A histidine on one strand of the target, a HutD-family protein from Prevotella, offers both its backbone and its ring to an 82-residue minibinder. All structures and binding outcomes here are predictions from modelled complexes, not measurements.

Target: MEIIRKEAYKTTTWKGGITRQIFISPTDGDLAARRFDLRISSAIIDNTESDFSDFRGFTRYILPLEGEITLFKNDEYIPLSHNSFYQFEGNEKVRSENTQGAIDFNIIVRHGITVELGIFHNTQFTDSRPRLVFALDDCMIDDTSLAKHDTALLTESFQLKGEAVVVE

Starting binder: MSKTYTSPDGKFTIRILEYNPEENTITYEVTNTKPPYKFSRYRSTVEITPEGMRAFIRKIEELLKEFGRLEIDVEEILKQLQ

The predicted pose of the binder on its target:
Amino acid sequence: MEIIRKEAYKTTTWKGGITRQIFISPTDGDLAARRFDLRISSAIIDNTESDFSDFRGFTRYILPLEGEITLFKNDEYIPLSHNSFYQFEGNEKVRSENTQGAIDFNIIVRHGITVELGIFHNTQFTDSRPRLVFALDDCMIDDTSLAKHDTALLTESFQLKGEAVVVE
Amino acid sequence: MSKTYTSPDGKFTIRILEYNPEENTITYEVTNTKPPYKFSRYRSTVEITPEGMRAFIRKIEELLKEFGRLEIDVEEILKQLQ
């Protein structure tokens, strides 16, 4: 089990906020060059409006963690749920509106690569599939504590106490 | 033995995945595929006590609100899950 505390994430400061890179595969991947298979991040957003960058050839998933986020696409407003990922294609023209200081969780995955994701609460994992566990609130993984918004990378069975996003 | 509720449009599902008699718990999974929330997967374990069942019902009500599925009748859910 590898623990990544939120203070250790690779952080990019941009004009509208801060983005924490939680995971990128392969490890030498390059977001700007689009040379990666899977990237997971969380942004703290100070602007109240944003346009999404083009990620042609990728699928995107977004989950609000704090505050409210509403997407605007195809002339429709889509308020995002804190209990559900919203999936969209990386080449879609999407704007967002959000409460100041909103926090999101983002997954960008290359077409052809399959990810399974969801929100899990008090769940036993009995196989050895590789998993990323992102704590939505303070959690325990077996006897190890995982603070809110920390990440654990696992390749063994475990018991989750608390609520987390699991990507596998 | 698993029990499943599926909404009339086939896009909201609750599955009882496991019963653990030693812990007196059930594990259930909620899925909603009705746009815009296509990948709505929530899984939780609750105790089979009056308190645990109330928590289950409250969570289902919360998810129905969050997924914009308030047209779904909670009593029908409970009938199908027993």

The binder's fourth strand pairs with target Ile119 and His121, while its first helix lies against the target loop from Ser81 to Ser84. Each mutant carries swaps made on the current lead, initially the starting binder.

## Mutant 1

Is E66K/F67V predicted to bind more tightly or more loosely than the current lead?

Result: More loosely. On the binder's helix, Glu66 hydrogen-bonds to target Ser81 and the His82 backbone, whereas lysine only grazes Ser81. Valine loses Phe67's packing against target Asn83 and Ser84. Either loss could be responsible.

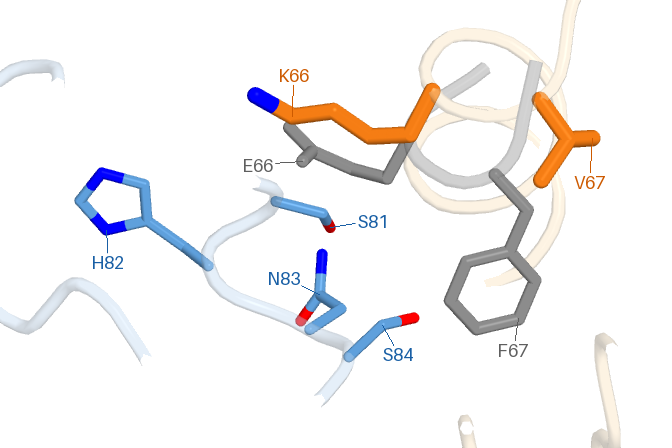
E66K/F67V beside target Ser81 to Ser84, with old side chains gray, new ones orange and target residues blue. The close-ups each come from a single predicted structure, whose polar contacts are dashed; only those that persist from model to model count as bonds in the text.

## Mutant 2

How does F39Q/R43H affect the predicted favourability of binding?

Result: It is essentially unaffected. On the binder's strand, glutamine rests against target Tyr61 as Phe39 does. Histidine keeps Arg43's backbone pairing and adds a hydrogen bond to target Thr123, without net benefit.

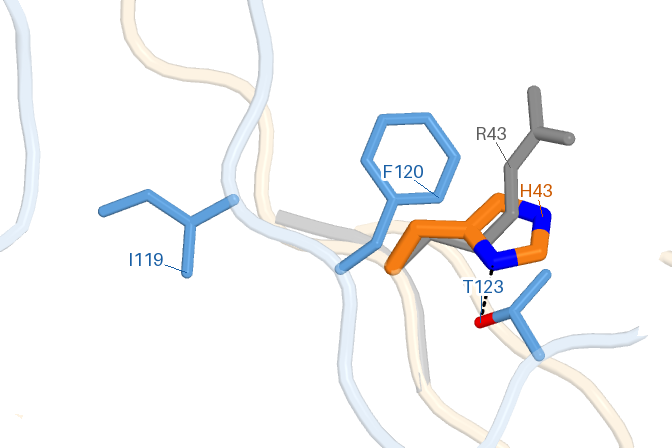
R43H with target Ile119, Phe120 and Thr123.

## Mutant 3

Would S44P/L63W be expected to outcompete the current lead?

Result: No, it would plausibly lose badly. Binder Ser44 hydrogen-bonds to target His121 and Leu63 touches target Asn83, but the mutant cannot be placed reliably. Proline may distort the pairing strand, or tryptophan may crowd the helix contact.

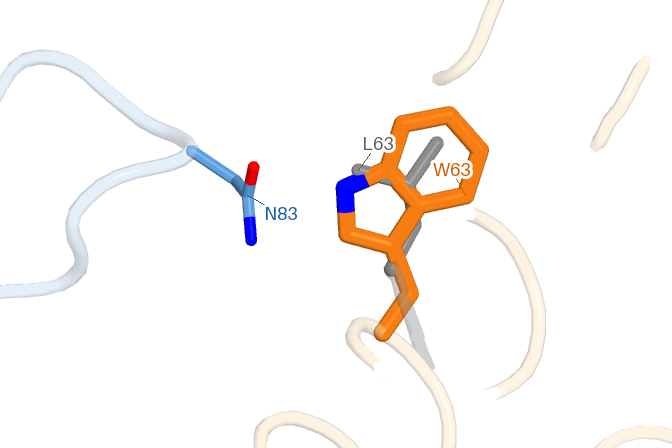
L63W with target Asn83.

## Mutant 4

Is F39L/Y42R a tighter or a looser binder in the model?

Result: Neither. Leucine preserves the contact with target Tyr61. Arginine trades Tyr42's packing on target Ile119 for a hydrogen bond to Asn83 and a salt bridge to Glu163, apparently an even exchange.

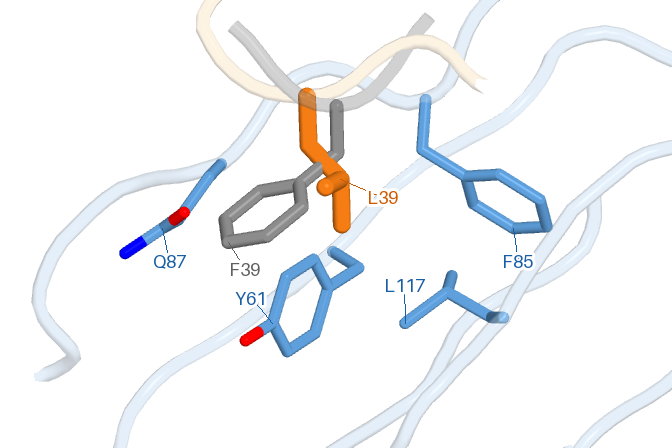
F39L with target Tyr61, Phe85, Gln87 and Leu117.

## Mutant 5

What does R41H do to the computed favourability of binding?

Result: It goes down. Histidine keeps the strand pairing with target Ile119 but loses Arg41's salt bridge to target Glu168 and hydrogen bond to the Leu117 backbone. The salt bridge probably matters more, since mutants 2 and 4 shed the Leu117 bond without a net penalty.

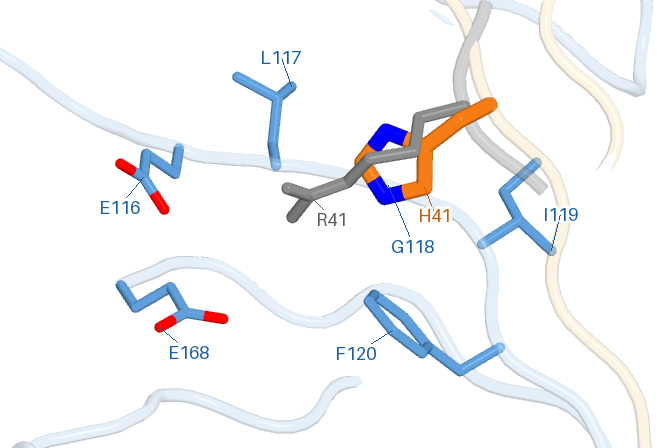
R41H with target Glu116 to Phe120 and Glu168.

## Mutant 6

Would R41K/Y42A be predicted to beat the current lead to the target?

Result: No, it would plausibly lose. Alanine still touches target Ile119, but lysine retains only Arg41's backbone pairing, missing target Glu168 and Phe120. Positive charge alone seems insufficient, although the smaller side chain at 42 may share the blame.

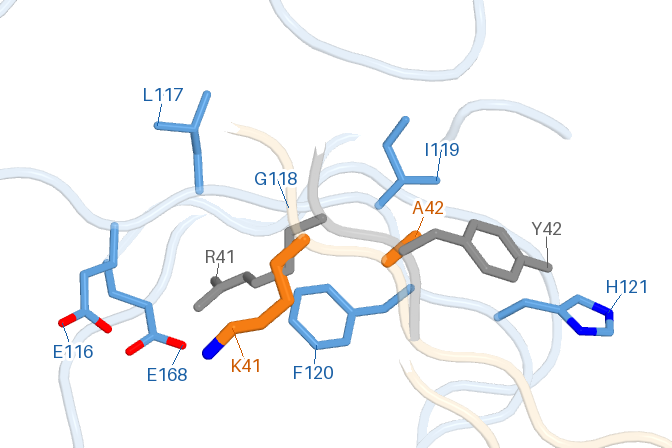
R41K/Y42A with target Glu116 to His121 and Glu168.

## Mutant 7

Does F56A/E66D tighten or loosen predicted binding?

Result: It tightens it, and this mutant becomes the current lead. Aspartate keeps Glu66's hydrogen bond to target Ser81 and exchanges the His82 bond for one to Asn83, so a shorter acid may fit this polar loop better. Helix position 56 makes no lasting target contact with either side chain, though an indirect effect remains possible.

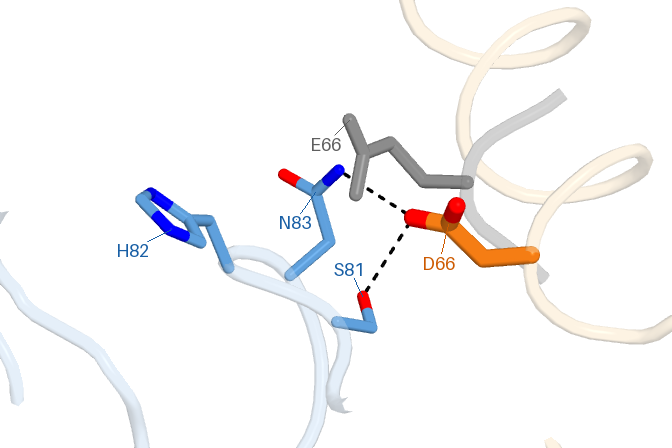
E66D with target Ser81, His82 and Asn83.

## Mutant 8

How does the modelled favourability of binding respond to R41I/F67H?

Result: It falls sharply. In the current lead, binder Arg41 forms salt bridges with target Glu116 and Glu168, which isoleucine cannot do. Histidine also gives up Phe67's packing on target Ser84, so both strand and helix lose contacts.

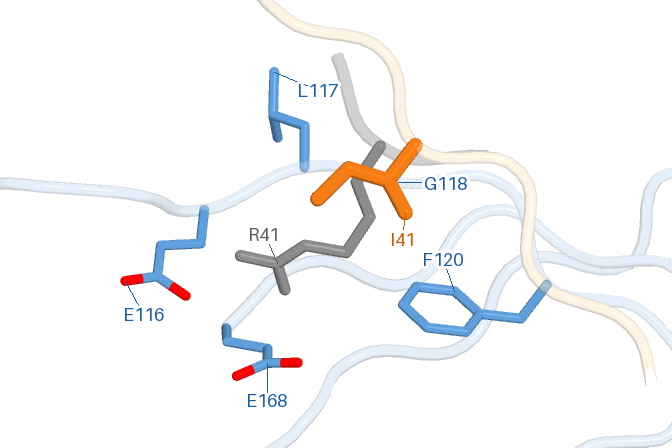
R41I with target Glu116, Phe120 and Glu168.

## Mutant 9

Would Y37F be expected to outcompete the current lead?

Result: Plausibly not; they look evenly matched. Tyr37, early in the binder's pairing strand, now only brushes the target, while phenylalanine leans on target Ser81. The hydroxyl appears to contribute little.

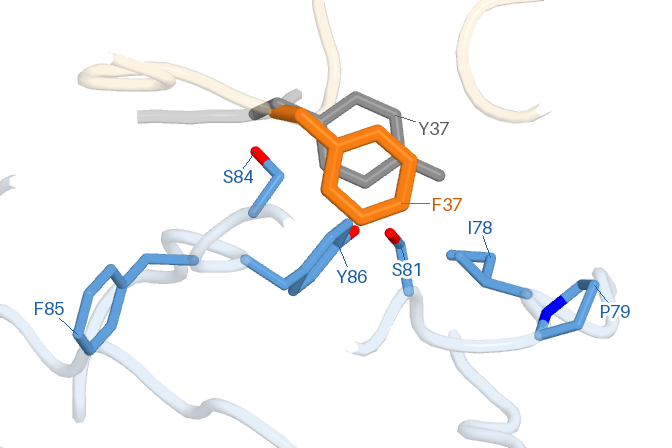
Y37F with target Pro79, Ser81 and Ser84 to Tyr86.

## Mutant 10

Is L63T predicted to hold the target more tightly or more loosely?

Result: Neither. Threonine scarcely reaches target Asn83, against which Leu63 packs, and binder Lys59 gains a salt bridge to target Glu163. The leucine contact seems minor or easily compensated.

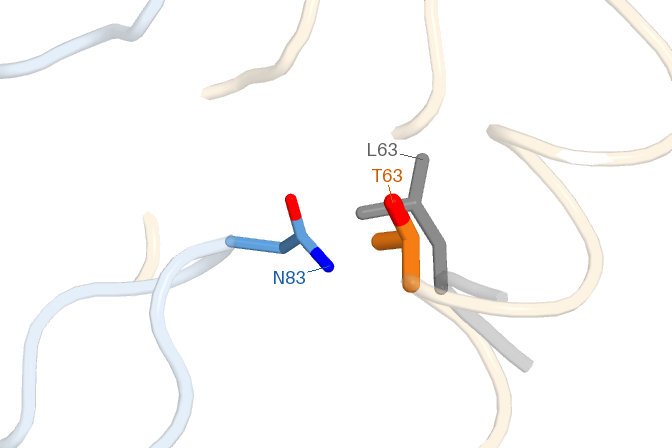
L63T with target Asn83.

## Mutant 11

How does S44F affect the predicted favourability of binding?

Result: It goes down. Phenylalanine touches target His121 but cannot replace Ser44's hydrogen bond, and binder Lys59 and Asp66 lose their bonds to target Asn83. A small polar side chain probably suits the histidine better.

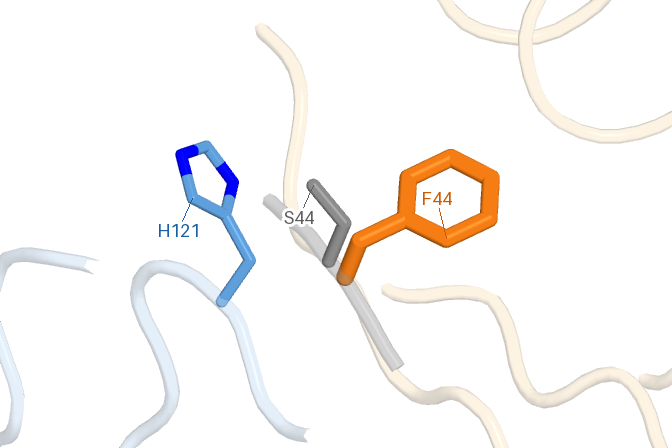
S44F with target His121.

## Mutant 12

Would R43Y/F67S be expected to displace the current lead?

Result: No, it would plausibly lose by a wide margin. Tyrosine keeps Arg43's contacts, but serine abandons target Ser84, and the binder's links to target Glu168 and Asn83 break. Every mutant so far lacking Phe67 fares worse, though always with a second swap present.

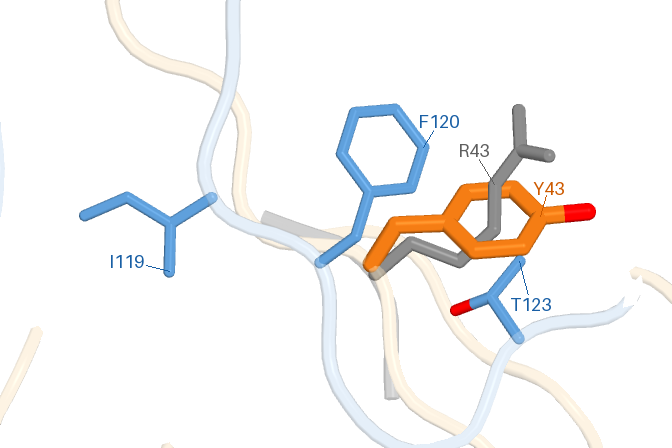
R43Y with target Ile119, Phe120 and Thr123.

## Mutant 13

Is E62F/D66W a tighter or a looser binder in the model?

Result: Looser. Between them, binder Glu62 and Asp66 hydrogen-bond to target Asn83 and Ser81. Phenylalanine only skims Asn83, and tryptophan lies against target Leu80 and Ser81. Aromatic packing seems a poor substitute for hydrogen bonds on this loop.

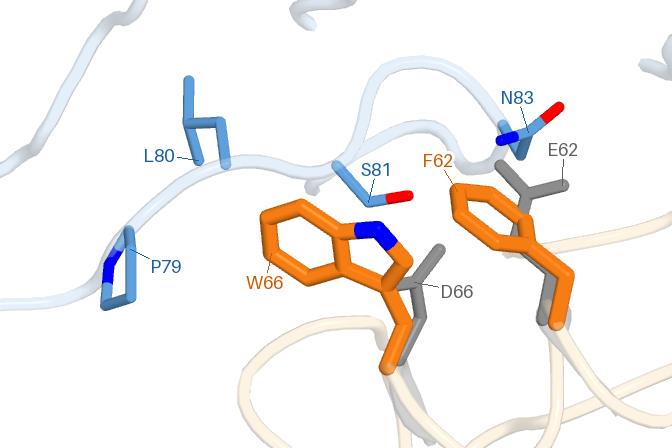
E62F/D66W with target Pro79 to Ser81 and Asn83.

## Mutant 14

What does R41Y do to the computed favourability of binding?

Result: It goes down. Tyrosine covers target Gly118 and Phe120 and keeps the backbone pairing, but both of Arg41's salt bridges vanish. As with histidine, a ring apparently cannot make up for them.

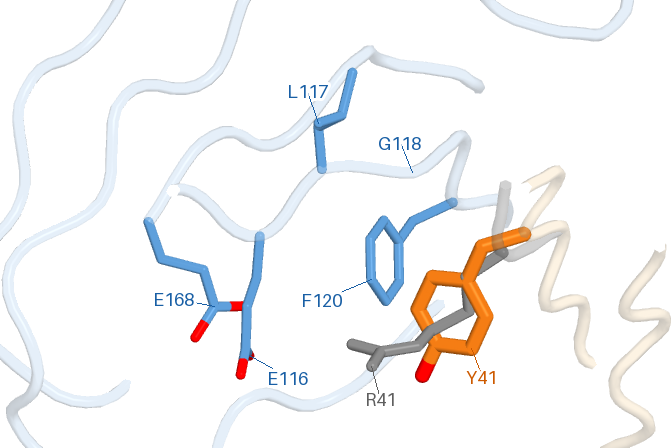
R41Y with target Glu116, Gly118, Phe120 and Glu168.

## Mutant 15

Would K38A be predicted to outcompete the current lead?

Result: Yes, plausibly, and it becomes the current lead. Lysine and alanine at this strand position both touch target Gln87, so the contacts do not explain the gain. Removing a long, flexible side chain may lower the cost of settling against the target.

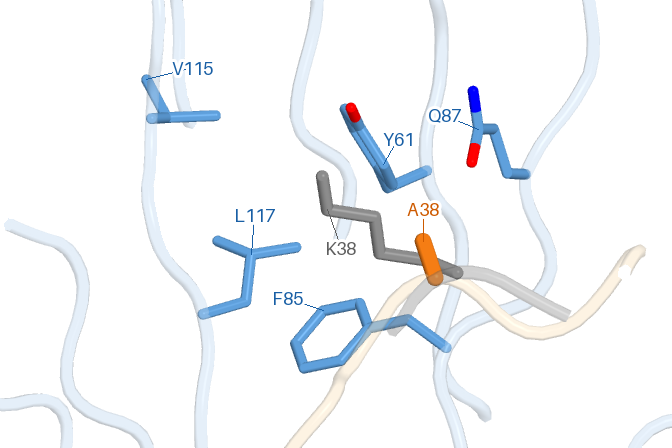
K38A with target Tyr61, Phe85, Gln87 and Leu117.

## Mutant 16

Does R43L tighten or loosen predicted binding?

Result: It loosens it. Leucine preserves Arg43's backbone pairing and its packing on target Phe120 and Thr123, yet binder Arg41 loses target Glu168, as in mutant 12. The cost may therefore be indirect.

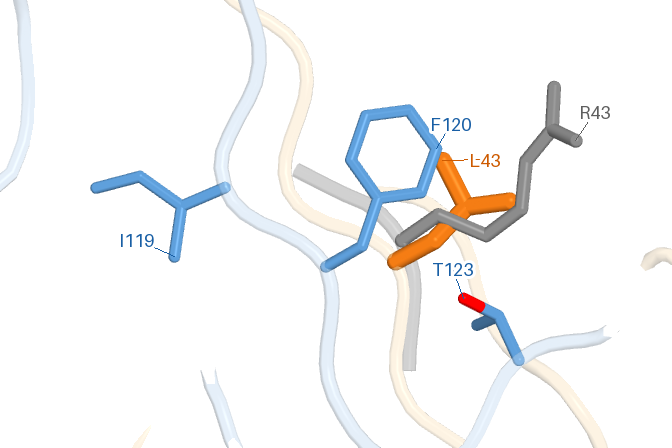
R43L with target Ile119, Phe120 and Thr123.

## Mutant 17

How does the modelled favourability of binding respond to P36M/T45W?

Result: It drops steeply. In the current lead, binder loop residue Pro36 packs on target Tyr86 and pairs with the Gln87 backbone; methionine does neither. Tryptophan loses Thr45's hydrogen bond to the backbone of target Asn122. Both ends of the strand lose contacts, and either could account for the drop.

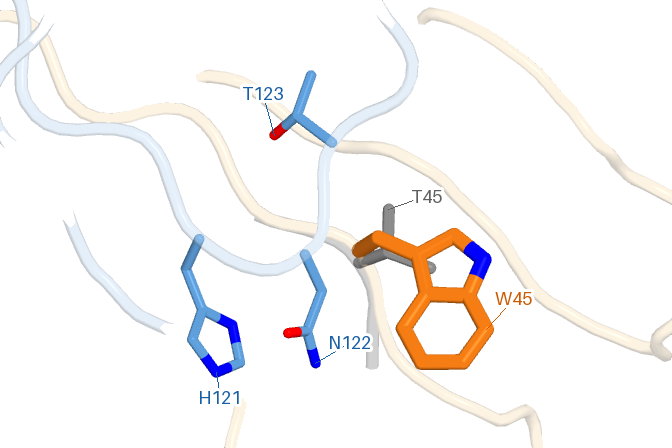
T45W with target His121, Asn122 and Thr123.

## Mutant 18

Would Y19E/Y37Q be expected to outcompete the current lead?

Result: Yes, plausibly, and both swaps are kept. Where Tyr37 merely packs on target Ser84 and Tyr86, glutamine hydrogen-bonds to target Lys73, Tyr86, Glu92 and the Gln87 backbone, its amide able both to donate and to accept. Binder Phe39 also gains backbone pairing with target Phe85. This network is the likely cause, but a contribution from position 19, on the second strand and without steady target contact, cannot be excluded.

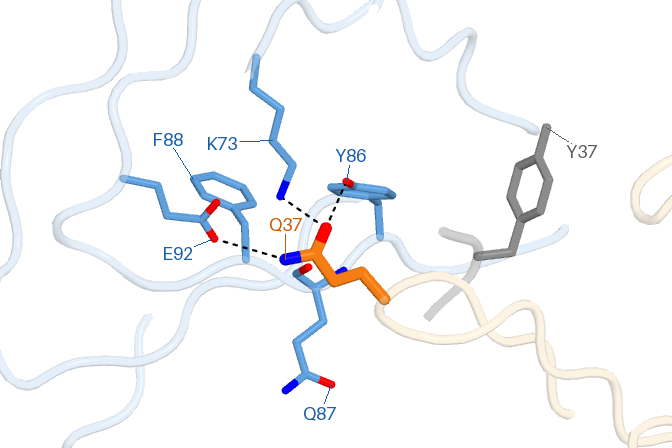
Y37Q with target Lys73, Tyr86, Gln87, Phe88 and Glu92, the old binder laid onto the new pose.

## What the target wants

The best design overall carries Y19E/Y37Q/K38A/F56A/E66D. It is predicted to bind far better than the starting binder, with a confidently modelled interface.

Final binder: MSKTYTSPDGKFTIRILEENPEENTITYEVTNTKPPQAFSRYRSTVEITPEGMRAAIRKIEELLKDFGRLEIDVEEILKQLQ

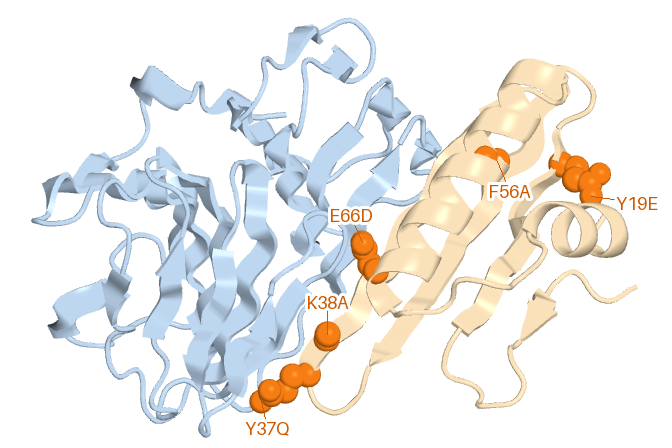
The final complex, target pale blue and binder pale orange, with side chains that differ from the start as orange spheres.

The predictions favor a binder strand that pairs at positions 37 and 39 with target Gln87 and Phe85, and at 41, 43 and 45 with target Ile119 and His121. Along it they favor glutamine at 37, alanine at 38, arginine at 41 to reach target Glu168, arginine or perhaps histidine at 43, and a small hydrogen-bonding side chain at 44. Positions 39 and 42 appear more tolerant.

On the helix, they favor hydrogen-bonding partners for target Ser81 and Asn83, such as binder Glu62 and Asp66, and probably phenylalanine at 67, while 63 accepts threonine. Avoid replacing Arg41 or putting leucine at 43 or phenylalanine at 44. Paired swaps also caution against proline within the strand, disturbing Pro36 or Thr45, and trading the helix's acids for aromatic rings.